The starting design is a nanobody that sits against a largely helical surface of shikimate kinase from Gemmatimonadota, touching it with all three complementarity-determining regions (CDRs). All structures and binding outcomes described here are computed, not measured.

Target sequence: MGGVPCSGKLGRIRRRVTGERVSGPTGSPIVLVGLMAAGKTTVGRILAAGCGLPFIDLDHEIELESGMSATELFACKGESAFRDLEASVSLDLAPRSDVVVAVGGGWMDNSTARQAWPEARIVWLAVSPAVAALRIGSQTASRPLLEGVDAQPVLERLLALRLPAYAEAAYTVDTDLLGAEKTAAEIARLLGLRFSS

Starting nanobody: EVQLLESGGGLVQPGGSLRLSCAASGRLSNPDLMAWFRQAPGKERELVSEINMHGNKSYADSVKGRFTISRDNSKNTLYLQMNSLKPEDTAVYYCNAVTRLGNVLFEYWGQGTLVTVSS

Here is the predicted structure of the unmutated complex.
Amino acid sequence: MGGVPCSGKLGRIRRRVTGERVSGPTGSPIVLVGLMAAGKTTVGRILAAGCGLPFIDLDHEIELESGMSATELFACKGESAFRDLEASVSLDLAPRSDVVVAVGGGWMDNSTARQAWPEARIVWLAVSPAVAALRIGSQTASRPLLEGVDAQPVLERLLALRLPAYAEAAYTVDTDLLGAEKTAAEIARLLGLRFSS
Amino acid sequence: EVQLLESGGGLVQPGGSLRLSCAASGRLSNPDLMAWFRQAPGKERELVSEINMHGNKSYADSVKGRFTISRDNSKNTLYLQMNSLKPEDTAVYYCNAVTRLGNVLFEYWGQGTLVTVSS
């Protein structure tokens, strides 16, 4: 019954204080990377809860910092503003350790953002473009024009762009056939963490 | 609003050259991908050449060695230099741009420019 959390903090209640949490002892962050629709946020929440660690969704932090959704930020200030915020939010969070972070699909290619956690344990949640397209297809609203809303060919091109960066991750979990709970458990196993759900 | 505006198409004899241009509006400053596609009448659109945000380029086998993709970041303009044109290159050529910001995928297409290779 007493599984120990990843940092030895199993059983600590998720704190209700908004904002900063005191960093625990030493421990590098666990950073989940991968193509959109790989399940990074859902898996990250489950992994963090099972290991007794805080969870951060970097794209959500960008939204909080800017006061805008990604769509609004692009429309108002353009793509480079998003990338700059991605870098600055990553650097602002750099003092934190013992955390699970889900990052956006382009984060691995943002070298300034990556410098935030040089010792990060990076886990690539691999998803095939076909499976990712099916997952995205259930979330159709408000996209700029996609012909026929078939995302698979675009995802194949994006994966080819990002594959060299994702392949730098020390750990990979193929998510095509796993649910979020099994994926989180596999990450914990690969990282040698105690995990309870 | 993002717009991609192609130009440079026209009629050229076999063996000739054309240079296509695609001007992107200011909100797209460094998209993840920019590309040229082409579509001959009655055929599926096919990828001709692509340049990514890191400057890496790729080409369809049918155009390799004859076509060169390039990008001028100061003008936010994508180019396709087409040399040694063949009748098989006759198509409408489309500019394409892709970027992902947060959980949102953005893809944009130009209206196309016609290239006809014929005597």
């Amino acid at each position: 019954m007493g599984g120990v959390p990843c940092s030895g903090k199993l059983g600590r209640i998720r704190r209700r204080v908004t904002g900063e949490r005191v960093s625990g002892p030493t421990g590098s962050p666990i950073v989940l990377v991968g193509l959109m629709a790989a399940g990074k946020t859902t898996v990250g929440r489950i992994l963090a809860a099972g290991c007794g660690l805080p969870f951060i969704d970097l794209d959500h932090e960008i939204e909080l910092e800017s006061g805008m959704s990604a769509t609004e930020l692009f429309a108002c200030k353009g793509e480079s503003a998003f990338r700059d915020l991605e870098a600055s939010v990553s650097l602002d969070l750099a003092p934190r350790s013992d955390v699970v972070v889900a990052v956006g699909g382009g984060w691995m290619d943002n070298s300034t953002a990556r410098q935030a956690w040089p010792e990060a344990r990076i886990v690539w949640l691999a998803v095939s473009p076909a499976v990712a397209a099916l997952r995205i297809g259930s979330q159709t609203a408000s996209r700029p024009l996609l012909e026929g809303v078939d995302a698979q060919p675009v995802l194949e091109r994006l994966l080819a762009l990002r594959l060299p960066a994702y392949a730098e991750a020390a750990y990979t979990v193929d998510t095509d056939l796993l649910g979020a709970e099994k994926t989180a458990a596999e990450i914990a196993r690969l990282l040698g963490l105690r995990f309870s759900s | 609003e993002v717009q991609l505006l192609e130009s440079g198409g026209g009629l050229v004899q076999p063996g000739g050259s054309l240079r296509l241009s695609c001007a992107a509006s200011g909100r797209l400053s460094n998209p993840d991908l920019m590309a040229w596609f082409r579509q001959a009448p009655g055929k599926e659109r096919e990828l001709v050449s692509e340049i990514n945000m890191h400057g890496n380029k790729s080409y369809a086998d049918s155009v390799k060695g004859r076509f060169t993709i390039s990008r001028d970041n100061s003008k936010n303009t994508l180019y396709l230099q087409m040399n040694s044109l063949k009748p098989e290159d006759t198509a409408v050529y489309y500019c394409n741009a892709v970027t992902r910001l947060g959980n949102v995928l953005f893809e944009y297409w130009g209206q196309g420019t016609l290239v006809t290779v014929s005597s």

Residues are numbered sequentially along each chain, not by an antibody scheme. CDR1 runs from target Phe74 and Glu79 to the helix bearing Arg157, Leu158, Leu161 and Arg162. CDR2 meets that helix and target Asp109, while CDR3 spans both patches and reaches the target loops around Met36 and Gly105. This design is the initial baseline, and any mutant that improves on the baseline replaces it.

## Mutant 1: Leu105Gly

When Leu105Gly is applied, predicted binding is essentially unchanged, and the substitution is not kept. The CDR3 leucine rests against target Met36, Leu146 and Val154, whereas glycine only grazes Leu145. Losing this hydrophobic packing appears to carry little net cost.

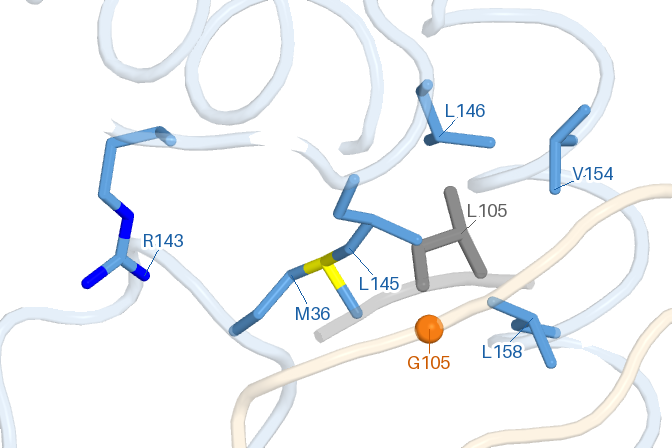
Leu105Gly, with the old side chain in gray, the new residue in orange, and target residues including Met36, Leu145, Leu146 and Val154 in blue. The close-ups each come from a single predicted structure, whose polar contacts are dashed; the discussion ignores those that don't recur across predictions.

## Mutant 2: His54Phe

Following His54Phe, predicted binding is enhanced, and the mutant becomes the baseline. This CDR2 position gives up a hydrogen bond to target Asp109, but the new ring still lies against that residue and also reaches Leu161. The added nonpolar contact plausibly outweighs the lost bond.

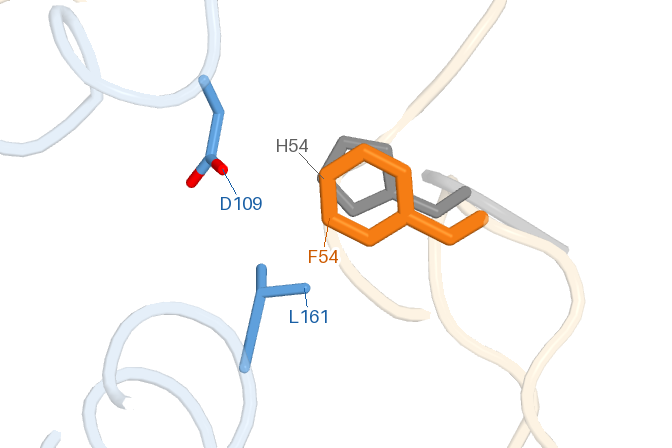
His54Phe beside target Asp109 and Leu161.

## Mutant 3: Leu33Val

The Leu33Val mutant has far lower predicted affinity than the baseline and is discarded. In CDR1, leucine fits against target Arg157, Leu158 and Leu161; with valine, the nanobody cannot be placed reliably. The shorter, β-branched side chain may be unable to fill the same space.

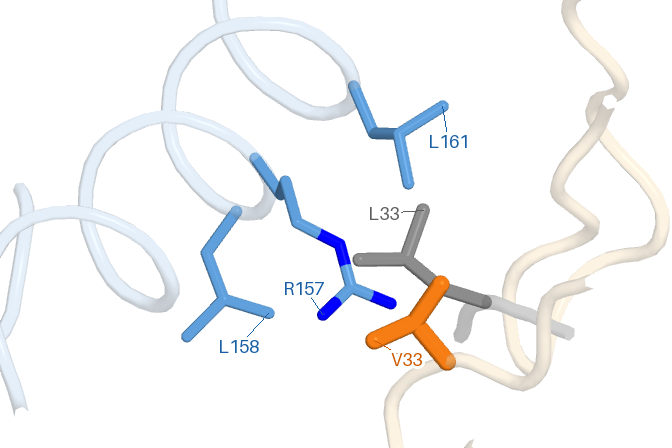
Leu33Val with target Arg157, Leu158 and Leu161.

## Mutant 4: Leu105Gly

For Leu105Gly, now made alongside Phe54, the computed verdict is favorable, and the substitution is carried forward. In this baseline the leucine touches only target Val154, so there may be less packing to lose than before. Glycine forms a main-chain hydrogen bond with target Leu145. Nearby, binder Gly102 and Asn103 gain hydrogen bonds to target Gly105 and Lys40, respectively, and binder Arg100 reaches target Leu158. Glycine's flexibility may let CDR3 settle more closely, though the benefit seems to depend on context.

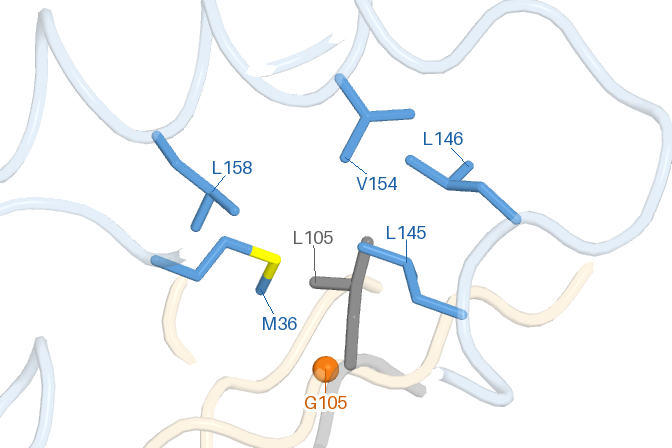
Leu105Gly among target Met36, Leu145, Leu146, Val154 and Leu158.

## Mutant 5: Arg100Tyr

With Arg100Tyr, predicted affinity rises, giving a new baseline. Tyrosine preserves this CDR3 position's contacts with target Met36 and Leu158 and adds packing against target Leu35 and Gly105. It also hydrogen-bonds to the Met36 backbone and, through its own backbone, to target Arg83. Both the closer fit and the removal of a positive charge from a basic neighborhood could contribute.

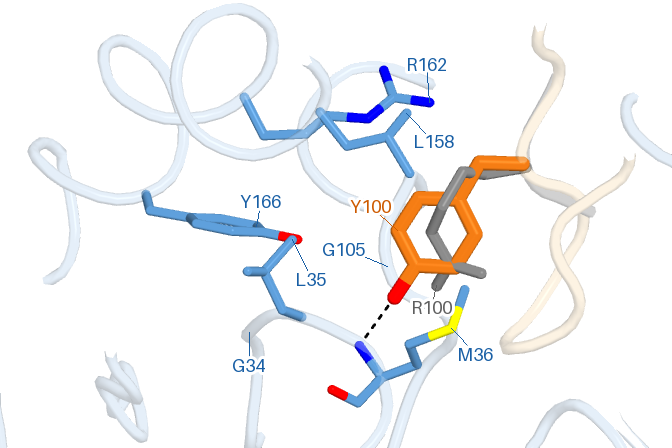
Arg100Tyr with target Leu35, Met36, Gly105, Leu158 and Arg162.

## Mutant 6: Asn103Ile

The modelled interface for Asn103Ile is worse than that of the baseline, so asparagine stays. Its amide, in CDR3, hydrogen-bonds to target Lys40 and Asp59, while isoleucine retains only the backbone bond to Asp59. A nonpolar group probably suits these charged partners poorly, and a salt bridge gained between binder Glu107 and target Arg157 does not compensate.

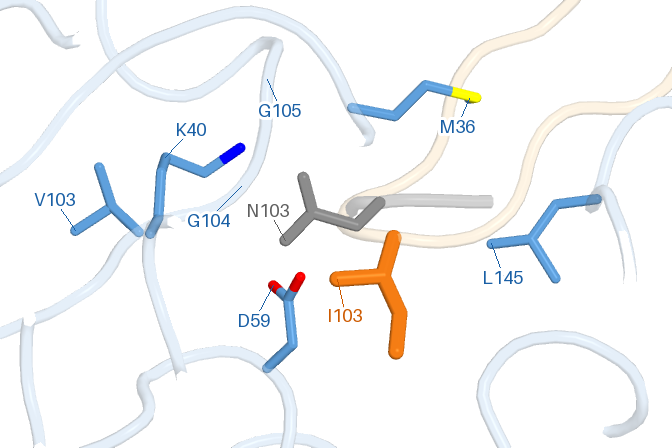
Asn103Ile near target Lys40, Asp59, Gly104 and Gly105.

## Mutant 7: Ser29Asn

When Ser29Asn is applied, binding is expected to remain much the same, and serine is retained. Both CDR1 residues hydrogen-bond to target Glu79 through the backbone, which may explain why the side chain matters little.

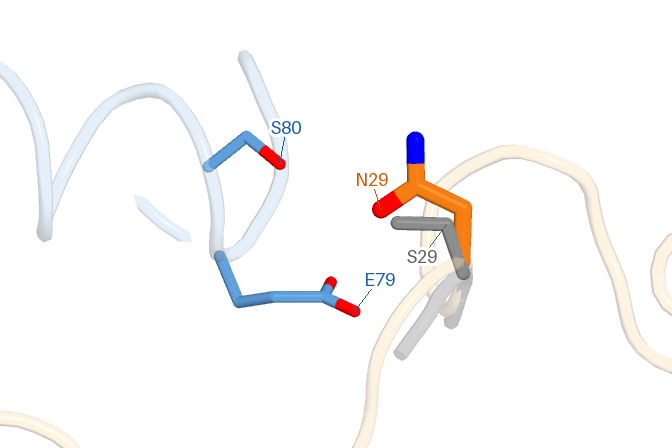
Ser29Asn beside target Glu79 and Ser80.

## Mutant 8: Leu101Glu

Following Leu101Glu, predicted binding is sharply reduced, and the baseline stands. The CDR3 leucine nestles among target Phe74, Glu79 and Phe82, whereas the mutant yields no dependable bound arrangement. A carboxylate here would presumably be costly to bury against aromatic rings and would repel Glu79.

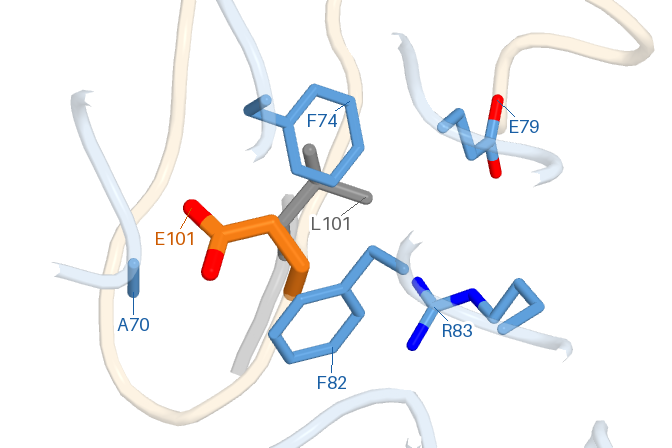
Leu101Glu with target Phe74, Glu79, Phe82 and Arg83.

## Mutant 9: Leu33Pro

The Leu33Pro mutant has much lower computed affinity than the baseline and is set aside. As with valine, no trustworthy complex emerges. Proline probably cannot reproduce leucine's packing on target Arg157, Leu158 and Leu161, and it may also distort CDR1.

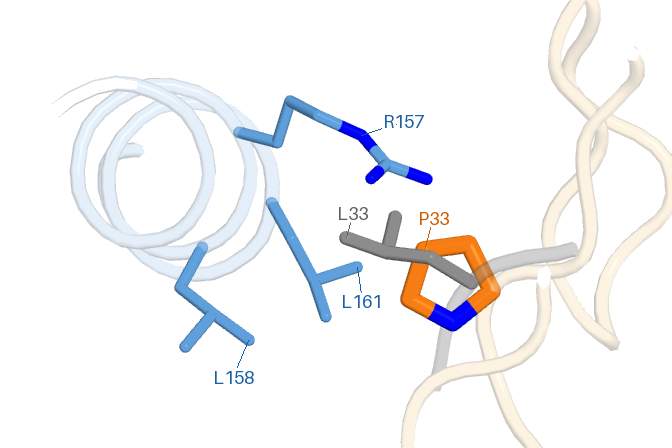
Leu33Pro, laid onto the baseline's pose, with target Arg157, Leu158 and Leu161.

## Mutant 10: Ser29Gly

For Ser29Gly, the predicted effect on binding is neutral, leaving the baseline in place. The backbone hydrogen bond to target Glu79 fades to a marginal contact, while binder Thr99 gains packing against target Phe74. That bond appears either dispensable or readily offset.

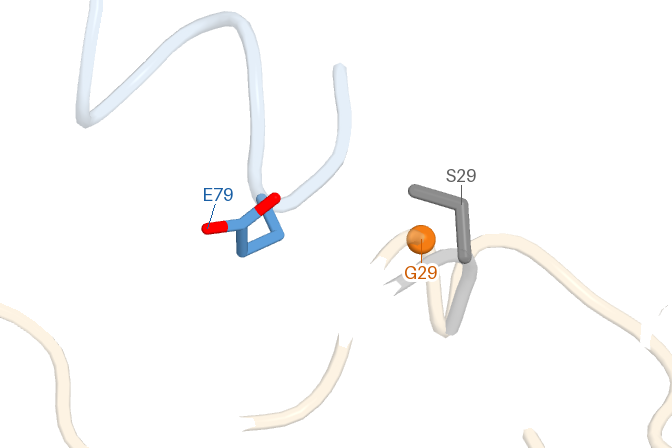
Ser29Gly beside target Glu79.

## Mutant 11: Tyr100Trp

With Tyr100Trp, modelled affinity stays about where it is, and tryptophan is not adopted. It keeps the contacts with target Met36, Leu158 and Arg83 and adds Leu146, but loses target Leu35, Gly105 and the hydrogen bond to Met36. The larger ring seems to trade one fit for another of similar value.

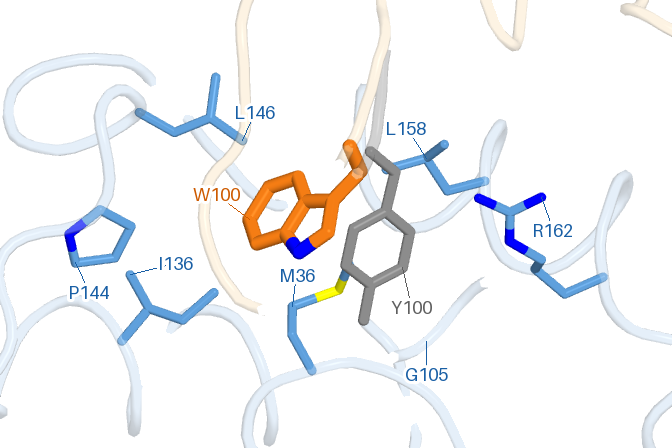
Tyr100Trp with target Met36, Gly105, Leu146 and Leu158.

## Mutant 12: Asp32Leu

The interface for Asp32Leu is predicted to be far worse than that of the baseline, and the mutant is dropped. The CDR1 aspartate forms salt bridges with target Arg83 and Arg162; leucine merely leans on target Leu161 and Arg162. Binder Ser29 and Asn30 also lose their backbone bonds to target Glu79, suggesting that the charge pairing helps anchor the loop.

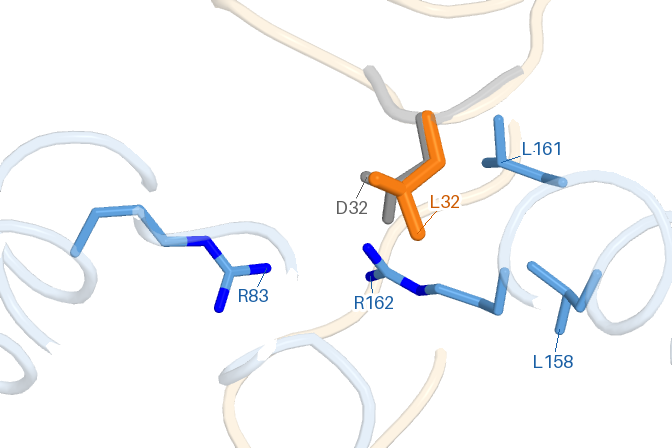
Asp32Leu among target Arg83, Leu158, Leu161 and Arg162.

## Mutant 13: Tyr100Glu

When Tyr100Glu is applied, binding is predicted to strengthen, and the mutant becomes the baseline. Glutamate forfeits the contact with target Leu35 and the hydrogen bond to Met36, but still packs against target Met36, Gly105 and Leu158 and adds a salt bridge to Arg162. Binder Thr99 also gains a hydrogen bond to target Arg83. Charge offers a plausible reading of the series at this position: positive arginine fares worst, the neutral aromatics better, and negative glutamate better still.

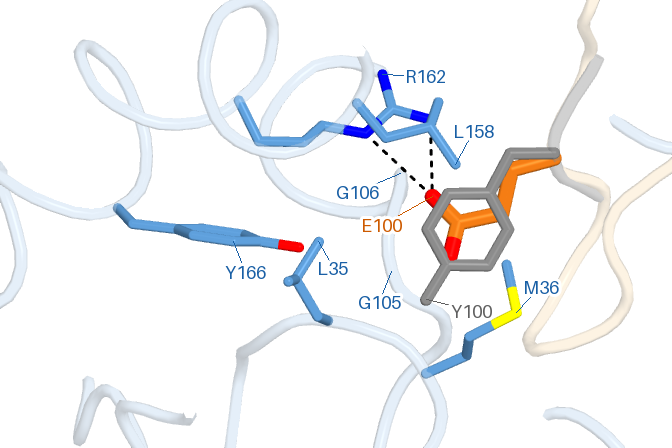
Tyr100Glu with target Met36, Gly105, Leu158 and Arg162.

## Mutant 14: Met53Ile

Following Met53Ile, predicted binding is largely unaltered, and methionine remains. Its contact from CDR2 to target Leu161 gives way to glancing contacts with target Arg83 and Leu161, which suggests that this packing contributes little.

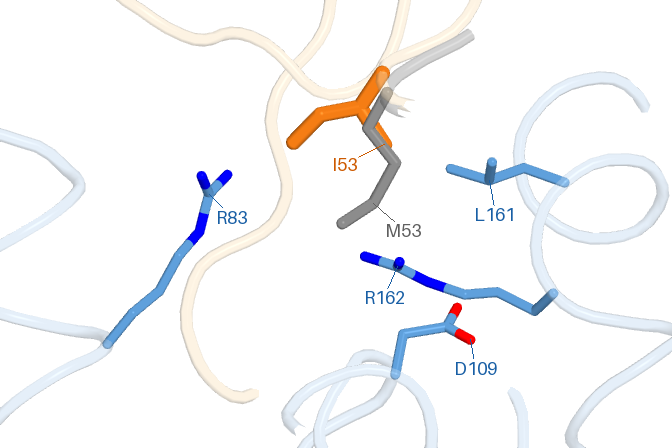
Met53Ile near target Arg83, Asp109, Leu161 and Arg162.

## Mutant 15: Tyr108Lys

The Tyr108Lys mutant is similar to the baseline in predicted affinity and is not carried forward. Tyrosine, at the end of CDR3, rests on target Phe74, while lysine finds no stable partner. Other binder residues also cover Phe74, perhaps making this contact redundant.

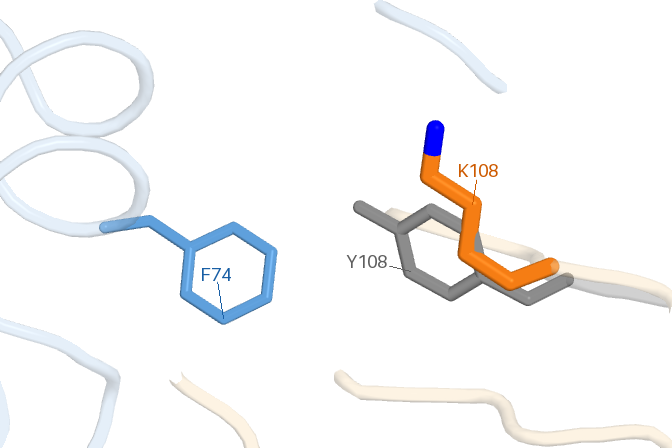
Tyr108Lys beside target Phe74.

## What the target asks of a binder

The best design combines His54Phe, Arg100Glu (reached by way of tyrosine) and Leu105Gly. Its interface is modelled with confidence, and its predicted binding is far better than that of the starting nanobody.

Final sequence: EVQLLESGGGLVQPGGSLRLSCAASGRLSNPDLMAWFRQAPGKERELVSEINMFGNKSYADSVKGRFTISRDNSKNTLYLQMNSLKPEDTAVYYCNAVTELGNVGFEYWGQGTLVTVSS

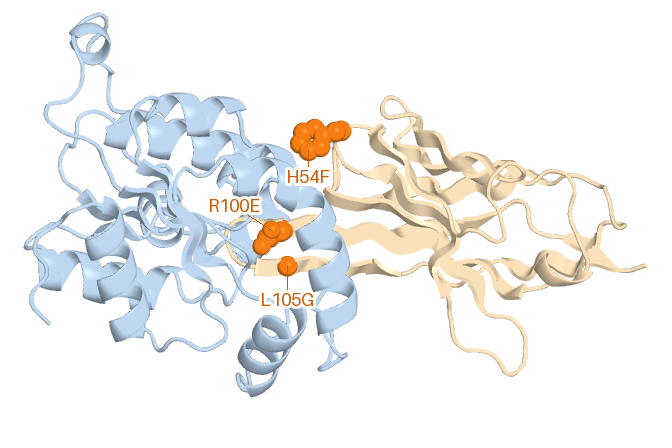
The final complex, with the target in pale blue, the binder in pale orange, and side chains that differ from the start as orange spheres.

The predictions favor two hydrophobic anchors: binder Leu33 against the target helix at Arg157, Leu158 and Leu161, and binder Leu101 against target Phe74 and Phe82. They also favor acidic side chains at binder positions 32 and 100, facing target Arg83 and Arg162, and a hydrogen-bonding amide at 103 for target Lys40 and Asp59. A nonpolar ring at binder position 54 helps, as does glycine at 105 once that ring is present. Binder positions 29, 53 and 108 tolerate the substitutions tried.

The predictions argue against shortening the binder's Leu33 or replacing it with proline, placing an acid at 101, leaving a positive charge at 100, or exchanging the polar groups at 32 and 103 for hydrocarbon.